The binder covers a largely helical face of RelE, a bacterial addiction module toxin, along with the strand and loop at its N-terminus. The surface has a hydrophobic patch between strand and helices, with charged side chains around it. The binder is a 126-residue nanobody that initially reaches this face mainly through CDR3 and CDR1.

Target sequence: MNRNISISKSADRFLSRVPRKHAAQIAKKIVALLEDPRPEDSISMKGSVFFRVDSGEYRIVYRFDNSTVFVSVIGKRNDGDVYRKAKRVE

Starting nanobody: QVQLVESGGGLVQAGGSLRLSCAVSGRTFSSFDMGWFRQAPGKEREFVAGISRDGGSTYVADSAKGRFTISRDNAKNSVYLQMDSLKPEDTALYYCAAALAIGEVEPFDEEMVNYWGQGTQVTVSS

The predicted pose of the binder on its target:
Amino acid sequence: MNRNISISKSADRFLSRVPRKHAAQIAKKIVALLEDPRPEDSISMKGSVFFRVDSGEYRIVYRFDNSTVFVSVIGKRNDGDVYRKAKRVE
Amino acid sequence: QVQLVESGGGLVQAGGSLRLSCAVSGRTFSSFDMGWFRQAPGKEREFVAGISRDGGSTYVADSAKGRFTISRDNAKNSVYLQMDSLKPEDTALYYCAAALAIGEVEPFDEEMVNYWGQGTQVTVSS
Repeated sequence: MNRNISISKSADRFLSRVPRKHAAQIAKKIVALLEDPRPEDSISMKGSVFFRVDSGEYRIVYRFDNSTVFVSVIGKRNDGDVYRKAKRVE
Repeated sequence: QVQLVESGGGLVQAGGSLRLSCAVSGRTFSSFDMGWFRQAPGKEREFVAGISRDGGSTYVADSAKGRFTISRDNAKNSVYLQMDSLKPEDTALYYCAAALAIGEVEPFDEEMVNYWGQGTQVTVSS
């Protein structure tokens, strides 16, 4: 089953500011969600439609439907702001 | 599940032209920046040209500037490399590449590439 990827403006800005190699690692994690949007390391975020996966020190917050994976927020894994930003972006 | 299939390679005399095509399967084509890399015998694979997901920005490596033009047709899920004024130094295996679009198009390392084609051979005789 093939899906599209939609990246929020905030996530895109974050990717533009991290080291290029980190952006590449994050991008590979995002692309893997096309094949399986619920990998074993995916965690449902309570009280929301969002899920999270980690890529090294980074956390990717996303949701999906049958046609699209929507990347809402990307941030550092130990930054409480990631969850707060995810709620605001929607 | 995304597949990239190159075509259009072949043997050509120096000064000649070839047009490479890359057909991209899957619905995610419009989410990707597309590019061409090449690998000559005994050398590392190198970036040749790239084009943004919407086709609005292109970049061509200095070695091919003025001679090669990249384009894409999102309706046909295809990417093209028009190669003019070919030189023996352009002899290589040419790969289509897809990288998730983040920010603006720029030369990208092999690390940025999420999907590769199998390659099409271009041979330029002197």

Residues are numbered sequentially along each chain, not by an antibody scheme. All structures and binding changes here are computed, and none is measured in the lab. Each mutant is made from, and compared with, the best design so far, called the reference. Replaced residues are always the binder's, and the residues they touch are the target's.

The first replacement is Gly103Lys in CDR3, where the glycine backbone hydrogen-bonds to Asp12. With it, the predicted affinity for the target rises, and the mutant becomes the reference. Lysine keeps the same bond, while binder Glu106 loses its salt bridge to Arg20, so the contacts do not explain the gain.

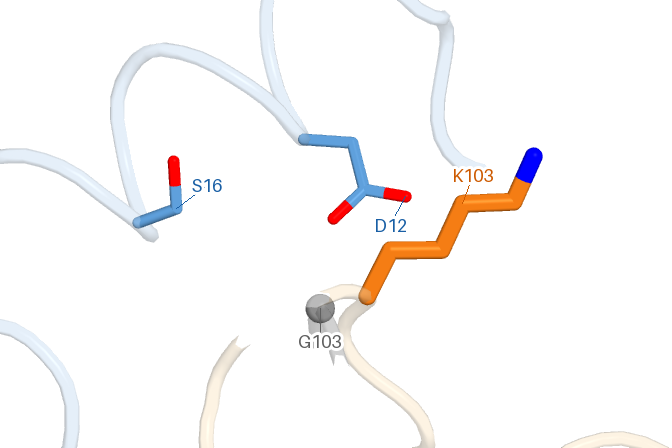
Gly103Lys beside target Asp12 and Ser16, with the old side chain gray, the new one orange and target residues blue. The close-ups each come from a single predicted structure, whose polar contacts are dashed; the text counts only contacts that most of the models share.

Ile102Leu and Glu104Lys change a CDR3 residue that packs on Leu15 and another that grazes Ser16. This variant is thought to leave the binder less able to bind, and is dropped. Neither new residue holds a steady contact, and binder Lys103 leaves Asp12 for Arg20. The charge reversal may unsettle the loop near the target's arginines, though it is not tested alone.

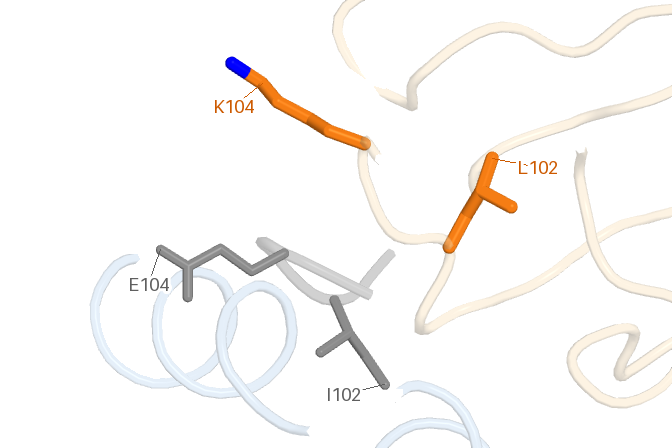
Ile102Leu and Glu104Lys, with the old binder laid onto the new pose and no target residue close enough to draw.

Leu100Phe comes with Glu104Asn. Leu100, in CDR3, sits among Ile5, Ile7, Ala27, Ile30 and Val31, whereas Glu104 only brushes Ser16. The pair renders the binder far less potent in the prediction, and the reference stays. No reliable pose emerges. An aromatic ring may be too large for this hydrophobic pocket, but Asn104 could contribute.

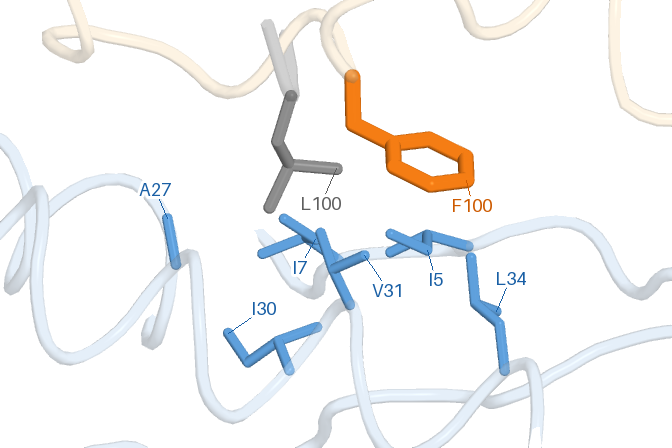
Leu100Phe among target Ile5, Ile7, Ala27, Ile30, Val31 and Leu34.

Lys103Arg and Tyr115Trp alter the residue bonded to Asp12 and a CDR3 tyrosine resting on Val31. With these, the modelled affinity falls sharply, and neither is kept. Trp115 still meets Val31, but Arg103 only skims Ser16 and Val18. The binder shifts, losing the contacts of its Ser31 with Ile5, Phe32 with Val31 and Leu100 with Ile30. Either larger side chain could be displacing it.

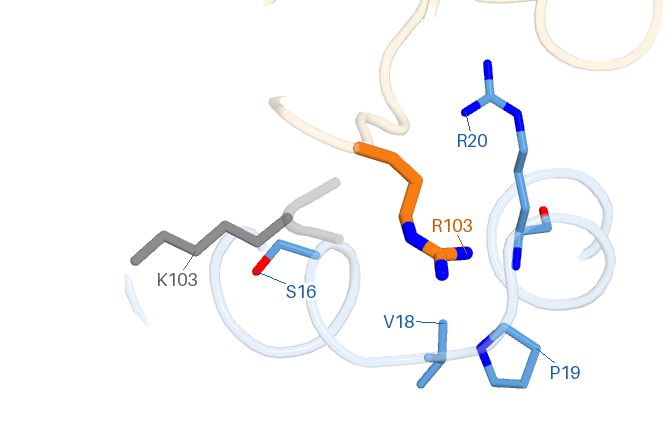
Lys103Arg near target Ser16, Val18, Pro19 and Arg20, with the old binder laid onto the new pose.

Ile102Leu returns alongside Lys103Pro, at the positions touching Leu15 and Asp12. This variant is expected to leave the binder better able to bind, and becomes the reference. Leu102 packs on both Leu15 and Ile7, taking the latter over from binder Leu100. Pro103 hardly touches Asp12, and the backbone bond passes to binder Glu104, despite the like charges. Proline may steady the loop in a shape that suits leucine, although their effects cannot be separated.

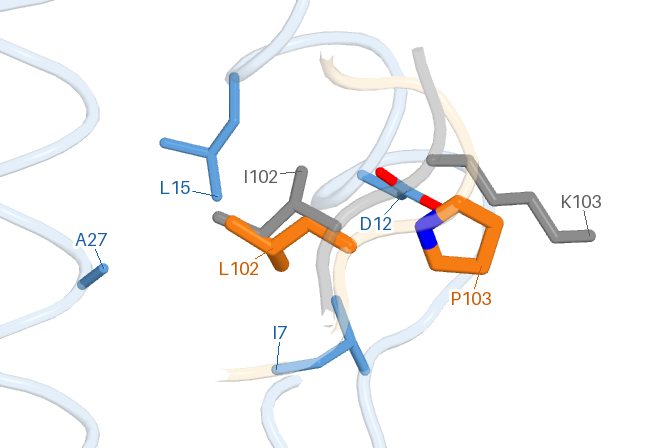
Ile102Leu and Lys103Pro with target Ile7, Asp12, Leu15 and Ala27.

Asp109Glu lengthens a CDR3 side chain that forms a salt bridge with Arg20, and Tyr115Trp enlarges the ring on Val31. Together they render the binder much less potent by prediction, and are discarded. The complex cannot be placed with confidence. Both tryptophan mutants fare badly, which casts suspicion on bulk at 115 without isolating it.

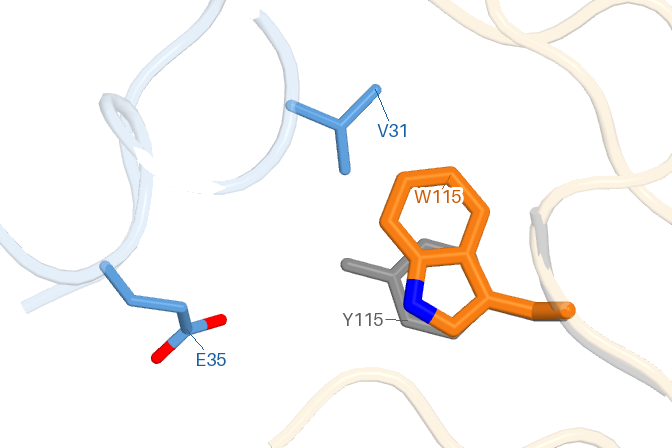
Tyr115Trp by target Val31 and Glu35, with the variant laid onto the earlier pose.

Thr28Ser removes a methyl group from a CDR1 residue that packs on Arg3 and Leu34. With this replacement, the computed affinity drops steeply, so threonine stays. Serine only grazes Arg3, Asn4 and Leu34, and the binder loses hydrogen bonds to Asn4 and Asp12. The methyl group probably helps seat CDR1 against the target.

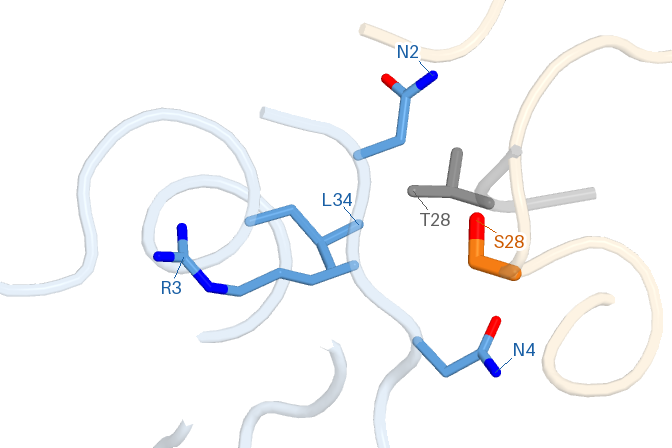
Thr28Ser beside target Asn2, Arg3, Asn4 and Leu34.

Phe32Pro and Pro103Val replace a CDR1 ring lying on Val31 and Leu34 and the proline at the edge of Asp12. The variant is thought to leave the binder far less able to bind, and is set aside. It has no dependable pose. Proline at 32 would give up hydrophobic cover and could distort CDR1, while valine may reshape CDR3.

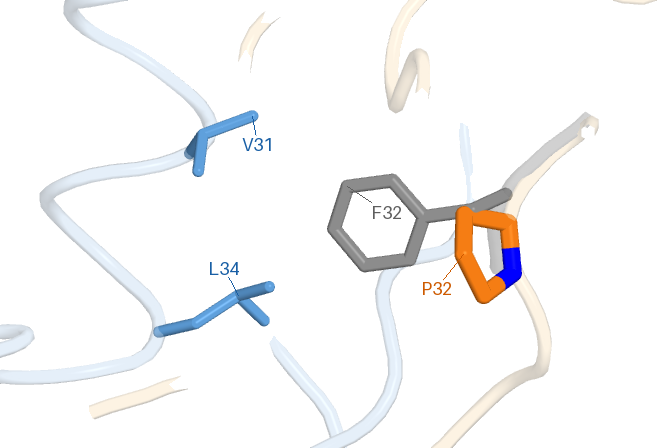
Phe32Pro near target Val31 and Leu34, with the variant laid onto the earlier pose.

Leu100Ser and Asn114Ser shorten the leucine packed on Ile5, Ala27, Ile30 and Val31 and a CDR3 asparagine that also touches Val31. They render the binder far less potent in the model, and the reference holds. No convincing complex forms. A small polar serine would leave the pocket unfilled, so position 100 may need leucine's size and shape, though neither replacement there is tested alone.

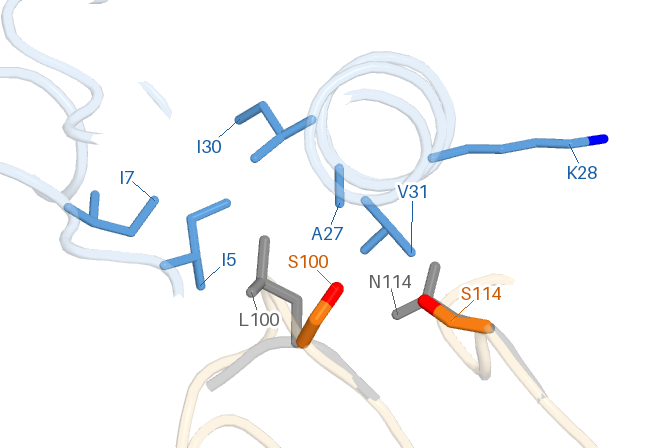
Leu100Ser and Asn114Ser with target Ile5, Ile7, Ala27, Lys28, Ile30 and Val31, the variant laid onto the earlier pose.

Asp33Asn neutralizes a CDR1 residue with no steady contact, and Met112Leu changes a CDR3 residue lying on Arg20, Ala23 and Ala24. With both, the predicted affinity rises, giving a new reference. Leu112 keeps those partners and Asn33 still has none, but the pose shifts. Binder Arg53 gains a salt bridge to Asp12, Ser31 takes over a bond to Asn4 from Ser30, and Leu100 regains Ile7 from Leu102. Either the lost charge or leucine's more compact shape might favor this seating.

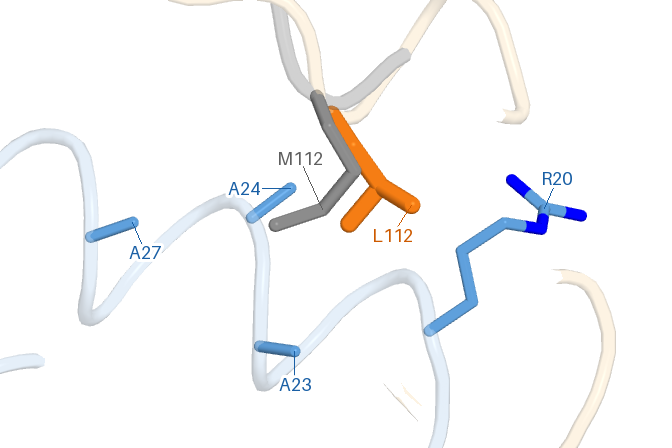
Met112Leu against target Arg20, Ala23, Ala24 and Ala27.

Arg27Ile and Asn114Asp affect a CDR1 arginine packed on Asn2 and the asparagine on Val31. This variant is expected to leave the binder much less able to bind, and is not kept. Ile27 only brushes Asn4, and binder Thr28 moves from Leu34 to Asn4. Asp114 stays on Val31, but binder Leu100 loses it. A shorter residue at 27 or a charge against valine could be responsible.

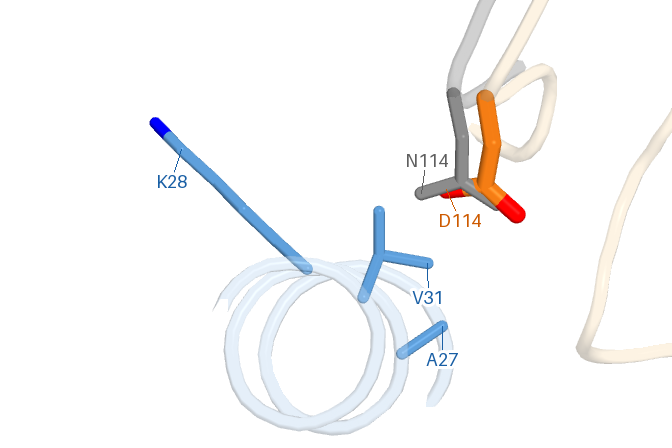
Asn114Asp near target Ala27, Lys28 and Val31.

Ser30Asp in CDR1 and Tyr115Leu change residues that lightly touch Asn4 and the Val31–Leu34 pair, respectively. They render the binder far less potent as modelled, and the reference remains. Neither new residue makes a steady contact. Losing such faint contacts does not explain so large a change.

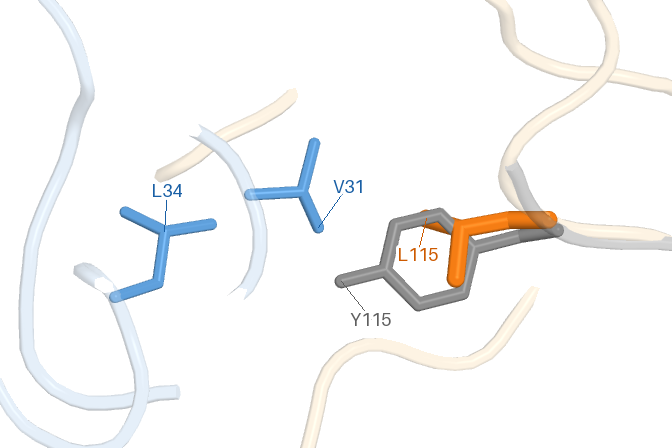
Tyr115Leu beside target Val31 and Leu34.

Thr28Arg replaces the threonine on Leu34, and Glu111Tyr a CDR3 glutamate that pairs with Arg20 and packs on Lys21 and Ala24. With these, the computed affinity falls, and both are dropped. Arg28 makes a backbone hydrogen bond to Asn4 instead of packing on Leu34. Tyr111 retains all three partners but offers Arg20 a hydrogen bond in place of a salt bridge. Either trade may be costly.

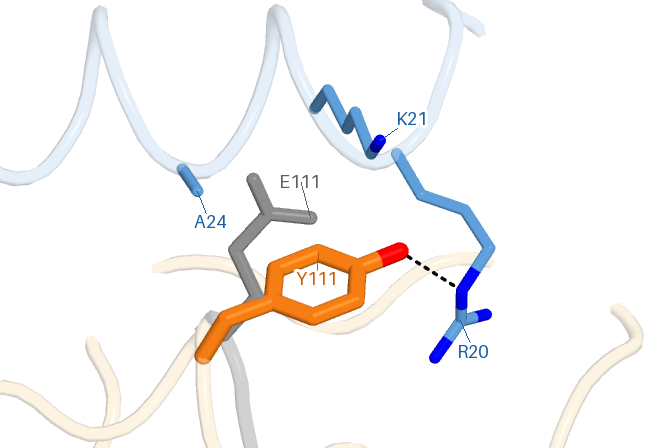
Glu111Tyr with target Arg20, Lys21 and Ala24.

Arg27Val and Arg53Gln remove the arginine on Asn2 and the CDR2 arginine paired with Asp12. The variant is thought to leave the binder far less able to bind, and is discarded. Its pose is uncertain. Glutamine cannot form the salt bridge and valine has little reach, so both may matter.

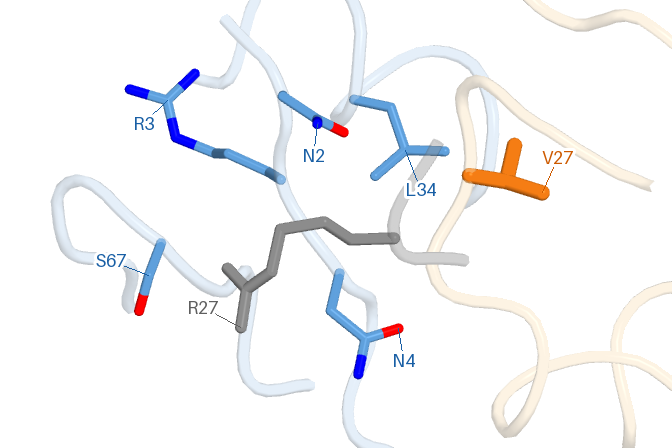
Arg27Val near target Asn2, Arg3, Asn4, Leu34 and Ser67, with the variant laid onto the earlier pose.

Glu111Asp shortens the acid that contacts Arg20, Lys21 and Ala24. It renders the binder about as potent as before in the prediction, so glutamate stays. Aspartate preserves the salt bridge but not the packing, suggesting that charge matters more than length here.

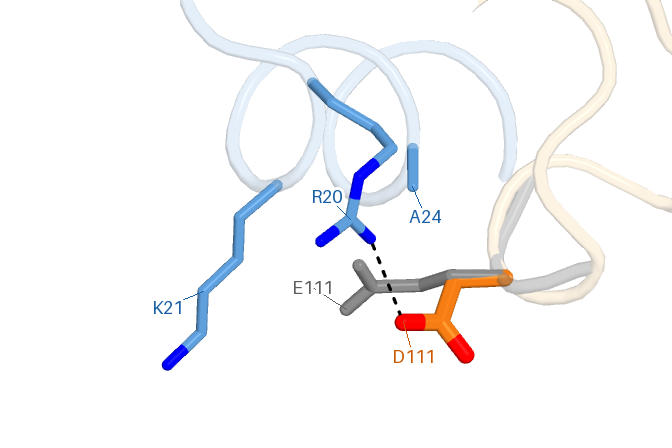
Glu111Asp with target Arg20, Lys21 and Ala24.

Arg53Trp puts an aromatic ring in place of the arginine paired with Asp12. With it, the predicted affinity falls sharply, and the reference is unchanged. No trustworthy pose results. Tryptophan, like glutamine, is uncharged, which points to the salt bridge as important, although bulk could also interfere.

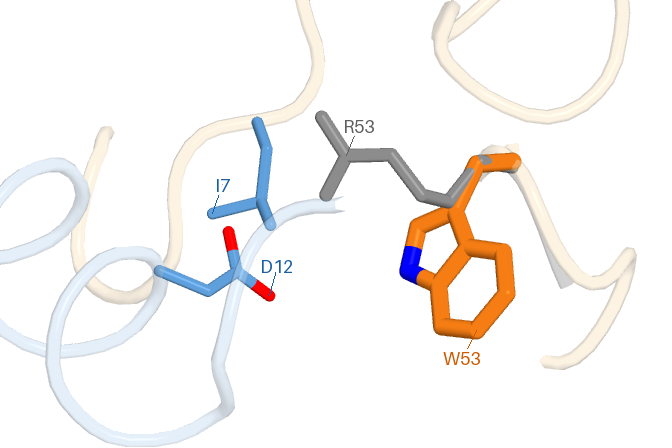
Arg53Trp near target Ile7 and Asp12, with the variant laid onto the earlier pose.

The best design carries Asp33Asn, Ile102Leu, Gly103Pro and Met112Leu. It is predicted to bind far better than the starting nanobody, with a confidently modelled interface.

Final nanobody: QVQLVESGGGLVQAGGSLRLSCAVSGRTFSSFNMGWFRQAPGKEREFVAGISRDGGSTYVADSAKGRFTISRDNAKNSVYLQMDSLKPEDTALYYCAAALALPEVEPFDEELVNYWGQGTQVTVSS

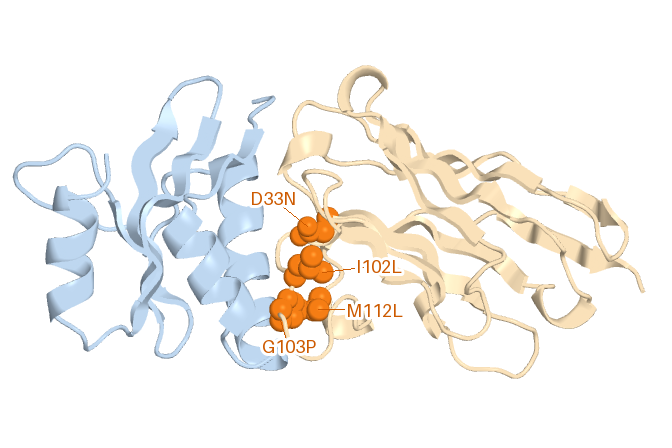
The final complex, with the target pale blue, the binder pale orange and side chains that differ from the start as orange spheres.

The predictions favor a binder that fills the target's Ile5, Ile7, Ala27, Ile30 and Val31 pocket with leucine at 100, flanked by Phe32 on target Val31 and Thr28 on target Leu34. Binder Ser31 hydrogen-bonds to the target's N-terminal strand, and Leu112 covers target Ala23 and Ala24. Around this core they favor complementary charges: arginine at 53 for target Asp12, Glu104 for target Arg17, and acids at 106, 109 and 111 for target Arg20, with either acid serving at 111.

The clearest things to avoid, each tested alone, are serine at 28 and tryptophan at 53. On weaker evidence from paired replacements, the predictions also disfavor a ring or a small polar residue at 100, loss of the acid at 104, short hydrophobic residues at 27, and exchanging Phe32, Asn114 or Tyr115.